Tuning a nanobody against a gamma-butyrobetaine hydroxylase-like domain

The target is a gamma-butyrobetaine hydroxylase-like N-terminal domain-containing protein from Burkholderiales genera incertae sedis, possibly a single domain of it: MPSPTPRTDWPQAIVLHKLSRVLELTYADGNQYLLPFELMRVFSPSAEVRGHGPGQETLQTGKRLVEIDSVMQVGNYAIQPHFSDGHDSGIYSWDYLHFLGQNQESLWADYLNRLQAAGADRDAPMPEATSNAHHCSSH

The starting binder is a nanobody (VHH): QVQLQESGGGLVQAGGSLRLSCAASGNLSNYLEMGWYRQAPGKEREFVAGIMVRGTLYADSVKGRFTISRDNAKNTVYLQMNSLKPEDTAVYYCAAQRFGSSPLYWGQGTQVTVSS

This is the structural model for those sequences.
């Protein structure tokens, strides 16, 4: 197996900047992205946010001040942030982090368009409907 | 431990300028990120500006009017505030972080009052 060139689509470094509320990603090709915590939270890859198919996404609001309290590495392929609002079910693969970095501006524009189309307030608290993602019978 | 001491707050007329300073001391790392938050009465503390190794960040409400800078030899950060508005009235807090995962350290705050 030749390995002459490092992967340019996997991060070489990940740094959490709590003061500025951004995650810094650095790549072998010299690219660097600063991902706002809010962007990461509203585009979380978790089922709670993404739903089960296209068009099933739950519009996230009230996340402007969200923090990331900690980040756990998952295997050799992802991170799992713990957000200050309790959201920790998102598994951000290296490919997904790269996608967020490359598409940050267009994703943010899409989010703002989704807010406008829904007549939603970016700063409004979330409705409580998000708790219905799981139903379990007791034994 | 990181200690932060702000100075330079005061009363200023709208359209005027102030320069805030924040000196860091204590158990500092080779790398220290620093920045400014502010809190107006009845509002949550909000980010104003930050300075990292690779650049600066500003809240949209202050872009073009405020400039953050640092003197690495003195471990001091400055906030030059121009074209001040009454809406900039707040207690301004210096903040610092030694590592990406370390806790934030806060100063005591300095009052900025902008009169019309």

The site of interest on the target includes the strand residues Val15, Leu16, His17, Arg21, Val22, Glu24, Thr26, Gly30, Gln32 and Leu34, and the loop residues Lys18, Leu19, Ser20 and Arg122. Numbering runs sequentially along each chain, without an antibody scheme. Every structure and effect on binding here is a model's prediction, presumably a reasonable guess, and none has been measured.

Each round makes one substitution in the reference, the best design so far. The first reference is the starting nanobody, which the model cannot place on the target with confidence.

Q: What does Gln97→Asn do in CDR3, where the glutamine has no reliable target contacts to go on?

A: The predicted effect is negative. Asparagine keeps the amide on a shorter side chain, but the placement remains uncertain, so contacts cannot explain the drop.

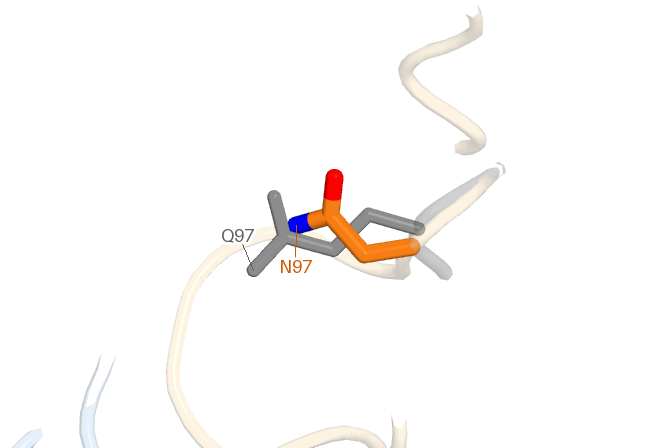
Gln97→Asn, with no target residue near enough to draw; close-ups show the old side chain in gray, the new one in orange and target residues in blue. The close-ups each come from a single predicted structure, whose polar contacts are dashed; a bond that most other predictions lack is treated as absent in the text.

Q: Arg54, in CDR2, also has no dependable partner yet. How does Arg54→Asn fare?

A: The variant is a poorer predicted binder. It trades a long, positive side chain for a short, neutral one, but without a settled pose we cannot tell whether charge or reach matters.

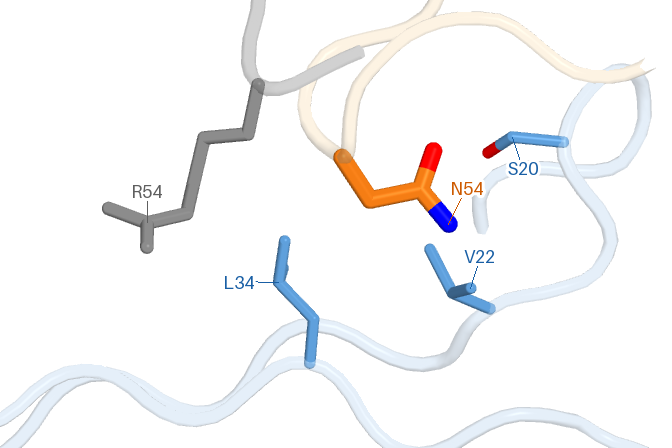
Arg54→Asn, with target residues Ser20, Val22 and Leu34.

Q: What about Glu33→Met in CDR1, where the glutamate's contacts are likewise unknown?

A: This substitution is predicted to be deleterious. Methionine replaces a negative charge with a flexible, hydrophobic chain, and the nanobody still finds no convincing position.

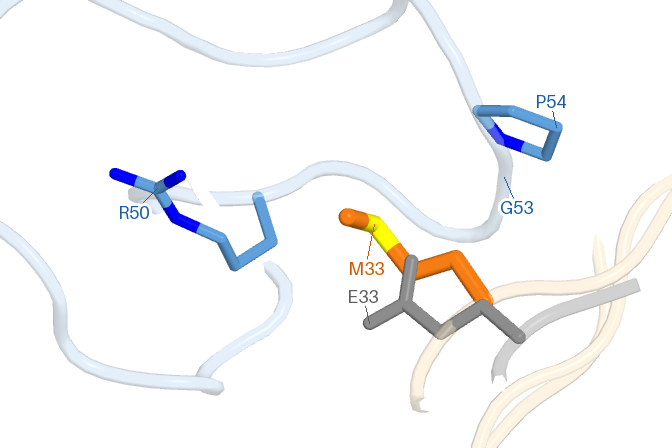
Glu33→Met, with target residues Arg50, Gly53 and Pro54.

Q: And Glu33→His, at that same glutamate?

A: Here the predicted effect is negative too, and the pose is still unresolved. Histidine can form hydrogen bonds, so polarity alone seems insufficient. Both replacements remove the carboxylate, which may be what counts. The starting design remains the reference.

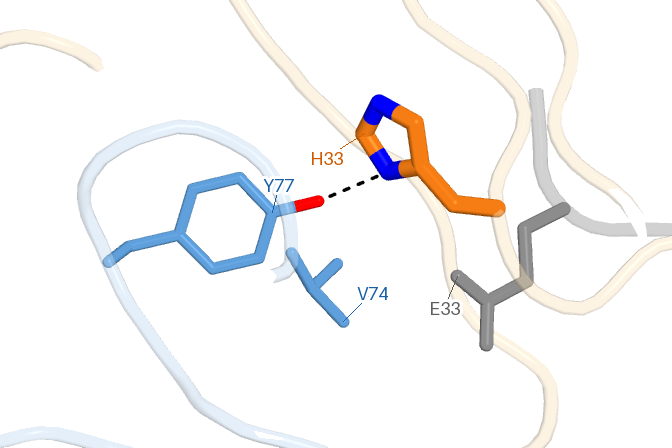
Glu33→His, with target residues Val74 and Tyr77.

Q: Leu104, in CDR3, has no trustworthy contacts so far. What happens with Leu104→Phe?

A: The variant is a far better predicted binder and becomes the reference. The nanobody now takes a confident pose, with Phe104 against the target's Lys18 and Leu19. The broad ring probably helps by covering hydrophobic surface on that leucine and on the carbon stem of the lysine.

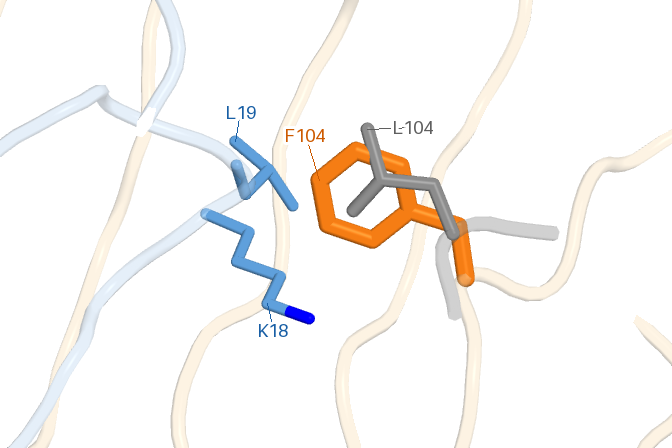
Leu104→Phe, with target residues Lys18 and Leu19.

Q: Tyr31, in CDR1, makes no consistent contact with the target. What is the effect of Tyr31→Phe?

A: It is predicted to be neutral, and the reference keeps its tyrosine. Phenylalanine does not engage the target either, so the missing hydroxyl presumably has no job at the interface.

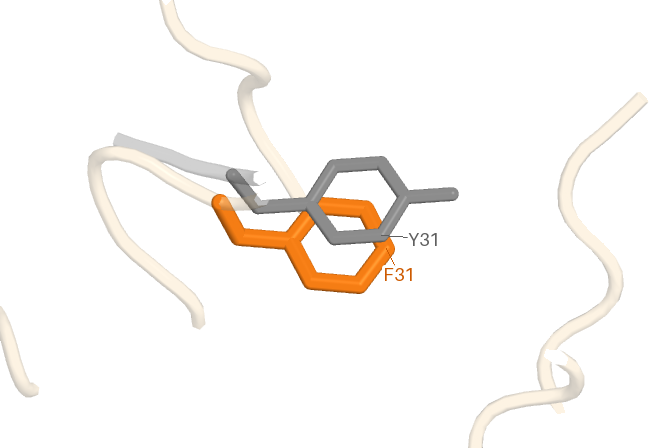
Tyr31→Phe, with no target residue near enough to draw.

Q: How does the design respond to Phe104→Ala, given that the ring rests on the target's Lys18 and Leu19?

A: The predicted effect is strongly negative, and the model loses confidence in the pose. Alanine's methyl group is likely too small to cover those two residues. Phe104 stays.

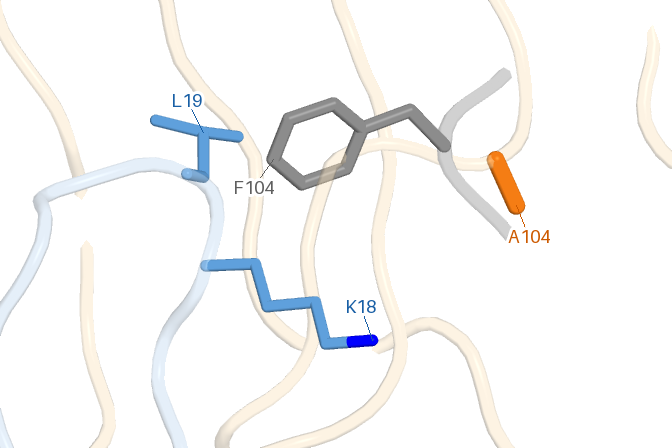
Phe104→Ala, with target residues Lys18 and Leu19.

Q: Arg98 sits in CDR3 without a lasting target contact. What comes of Arg98→Leu?

A: The substitution is predicted to be beneficial and is carried forward. Leu98 has no lasting target contact either, so the contacts do not explain the gain. Exchanging a charged side chain for a hydrophobic one might change how CDR3 arranges itself, but that is a guess.

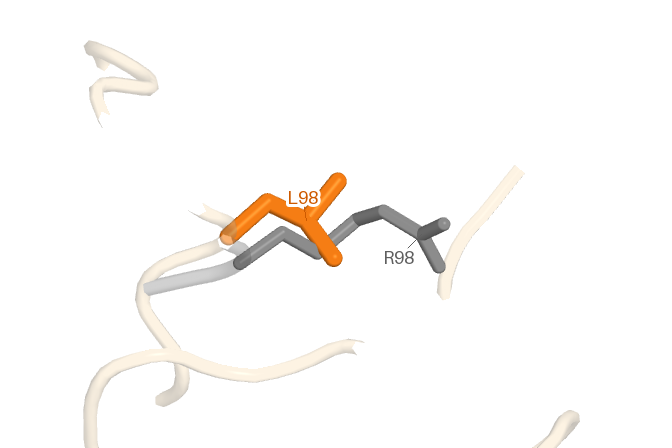
Arg98→Leu, with no target residue near enough to draw.

Q: Met34, in CDR1, only grazes the target's Leu19. What does Met34→Ile do?

A: Predicted binding is essentially unchanged, and Met34 is retained. Isoleucine brushes Leu19 just as lightly, which suggests that the choice between these similarly sized hydrophobic residues matters little to the target.

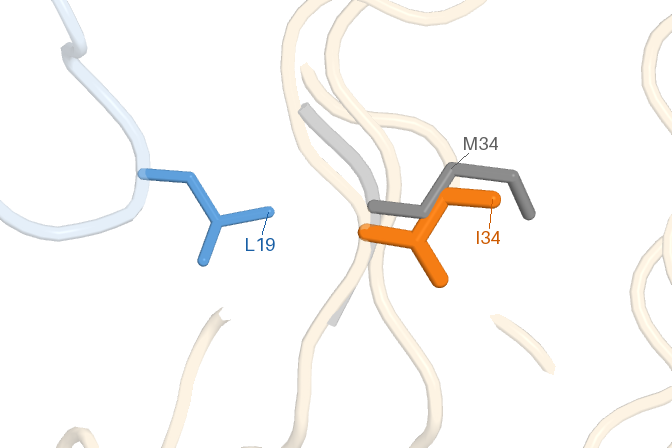
Met34→Ile, with target residue Leu19.

Q: Leu57, in CDR2, lies against the target's Val22 and Leu34. How does Leu57→Val compare?

A: The variant is a better predicted binder and takes over as the reference. Val57 keeps the contact with Val22 and meets Ser20 instead of Leu34. The shorter side chain may let CDR2 sit more comfortably on this patch.

The gain comes despite losses elsewhere. The binder's Gln97 gives up its hydrogen bonds to the backbone of target Leu16 and Lys18, along with its packing against Lys18. A tally of contacts would be a poor guide here.

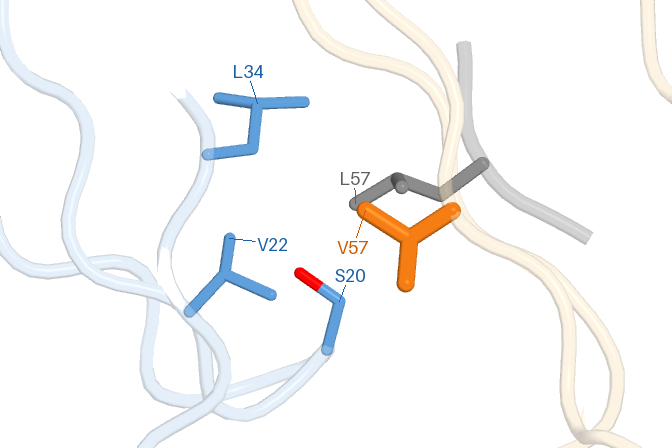
Leu57→Val, with target residues Ser20, Val22 and Leu34.

Q: Gly35, in CDR1, makes only glancing contact with the target's Leu19. What follows from Gly35→Tyr?

A: The substitution is predicted to be severely deleterious, and the variant has no reliable pose. Glycine has no side chain, so a tyrosine ring here plausibly fills space that Leu19 needs. The reference is unchanged.

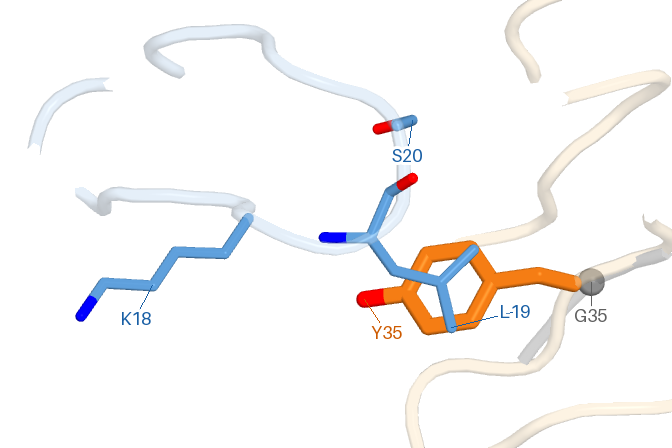
Gly35→Tyr, with target residues Lys18, Leu19 and Ser20.

Q: Phe104 packs against the target's Lys18 and Leu19. What does Phe104→Leu do in the current reference?

A: The predicted effect is positive, and this variant becomes the reference. Leu104 covers the same two target residues. Meanwhile the binder's Gln97 recovers its hydrogen bonds to the backbone of Leu16 and Lys18 and packs against the target's His17. The smaller side chain may allow CDR3 to settle closer to that stretch.

This reverses an earlier substitution. Leucine gives no confident pose in the starting design, yet outperforms phenylalanine once Leu98 and Val57 are present. The preference at position 104 evidently depends on the rest of the binder, though these rounds do not show whether one or both of those changes shift it.

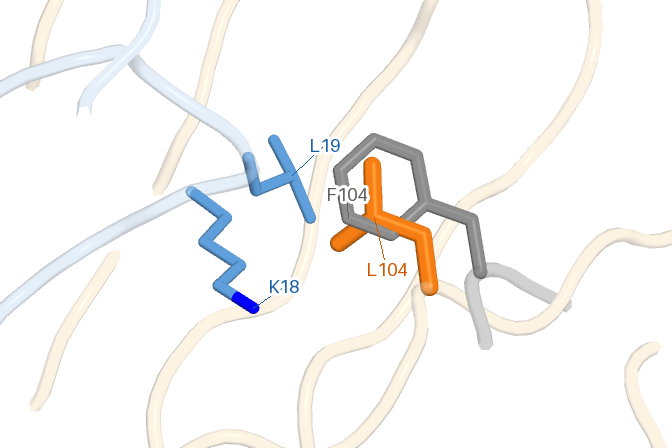
Phe104→Leu, with target residues Lys18 and Leu19.

Q: Asn30, in CDR1, has no regular partner on the target. How does Asn30→Ser turn out?

A: It is predicted to be neutral and is not adopted. Serine has no regular partner either, and exchanging small polar residues away from the contact surface probably gives the target little to notice.

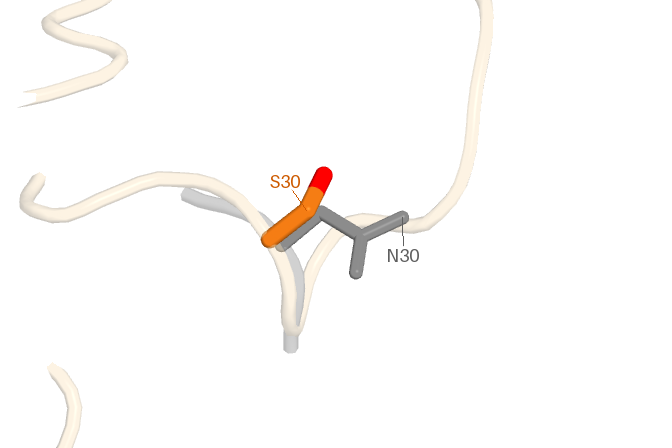
Asn30→Ser, with no target residue near enough to draw.

Q: What about Gly35→Val, at the glycine that just skims the target's Leu19?

A: The variant is a much poorer predicted binder, so Gly35 stays. Val35 does pack against Leu19, as now does the binder's Trp106. The binder's Glu33 gains a hydrogen bond to the Leu19 backbone, and the backbone of its Gly100 forms one with the target's Lys18.

However, Glu33 loses its hydrogen bond to the target's His17, while Gln97 loses both its packing on His17 and its hydrogen bond to the Leu19 backbone. Taken with the tyrosine result, this suggests that bulk at position 35 keeps Leu19 from seating properly, at a cost the new contacts do not repay.

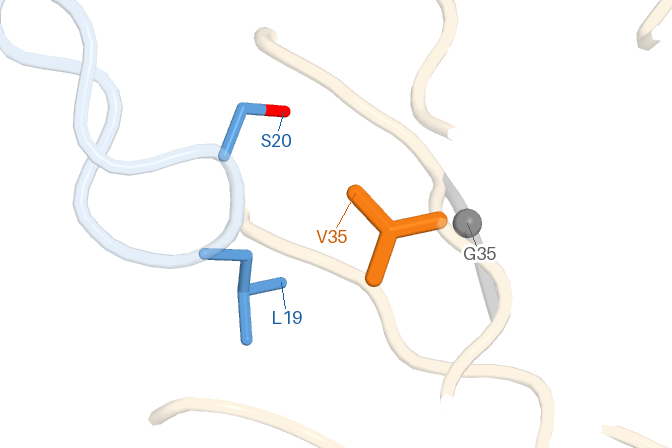
Gly35→Val, with target residues Leu19 and Ser20.

Q: Leu104 rests on the target's Lys18 and Leu19. What is the result of Leu104→Gln?

A: The predicted effect is strongly negative, and the pose becomes uncertain. Glutamine is close to leucine in size, but its polar amide is probably a poor cover for this hydrophobic surface. Together with the alanine result, that points to a need for both bulk and hydrophobicity.

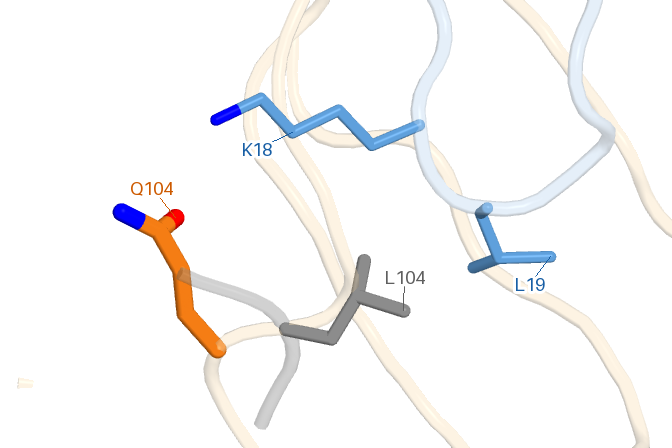
Leu104→Gln, with target residues Lys18 and Leu19.

The best design overall differs from the start only by Arg98→Leu/Leu57→Val. It is a far better predicted binder, with a confidently modelled interface: QVQLQESGGGLVQAGGSLRLSCAASGNLSNYLEMGWYRQAPGKEREFVAGIMVRGTVYADSVKGRFTISRDNAKNTVYLQMNSLKPEDTAVYYCAAQLFGSSPLYWGQGTQVTVSS

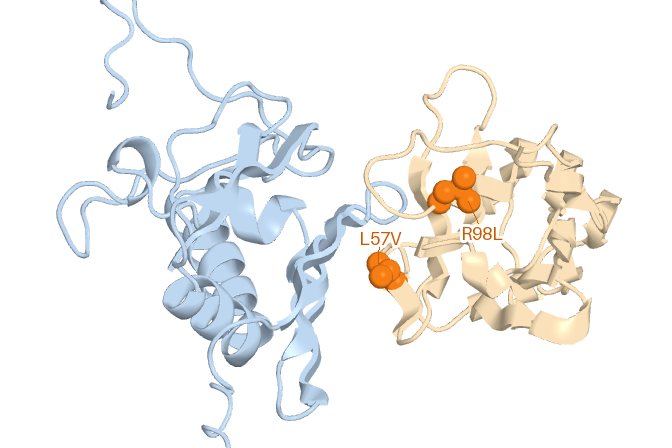
The final complex, with the target in pale blue, the binder in pale orange and the side chains that differ from the start as orange spheres.

So what does this target want? The predictions favor a binder that surrounds its Leu19, here with Tyr37 and Phe47 from the framework, Glu33 from CDR1, and Ala95 and Leu104 from CDR3. Binder position 104 does best with a sizeable hydrophobic side chain, leucine in the final context, and position 35 with glycine, which appears to leave room for Leu19.

Hydrogen bonds line that contact. The binder's Glu33 bonds to the target's His17 and Ser20, Gln97 to the backbone of Leu16, Lys18 and Leu19, and Tyr37 to the backbone of Leu19. The backbone of binder Arg54 bonds to target Gln32. The predictions favor keeping Glu33, Gln97 and Arg54, though their replacements are tested only in the uncertain starting design.

Further packing comes from the binder's Leu32 on target Val15, Met52 on His17 and Leu34, and the compact Val57 on Ser20 and Val22. Leucine is favored over arginine at binder position 98 for reasons the contacts leave open, and conservative substitutions at 30, 31 and 34 make little predicted difference. The clearest things to avoid, by these predictions, are a tiny or polar side chain at 104 and added bulk at 35.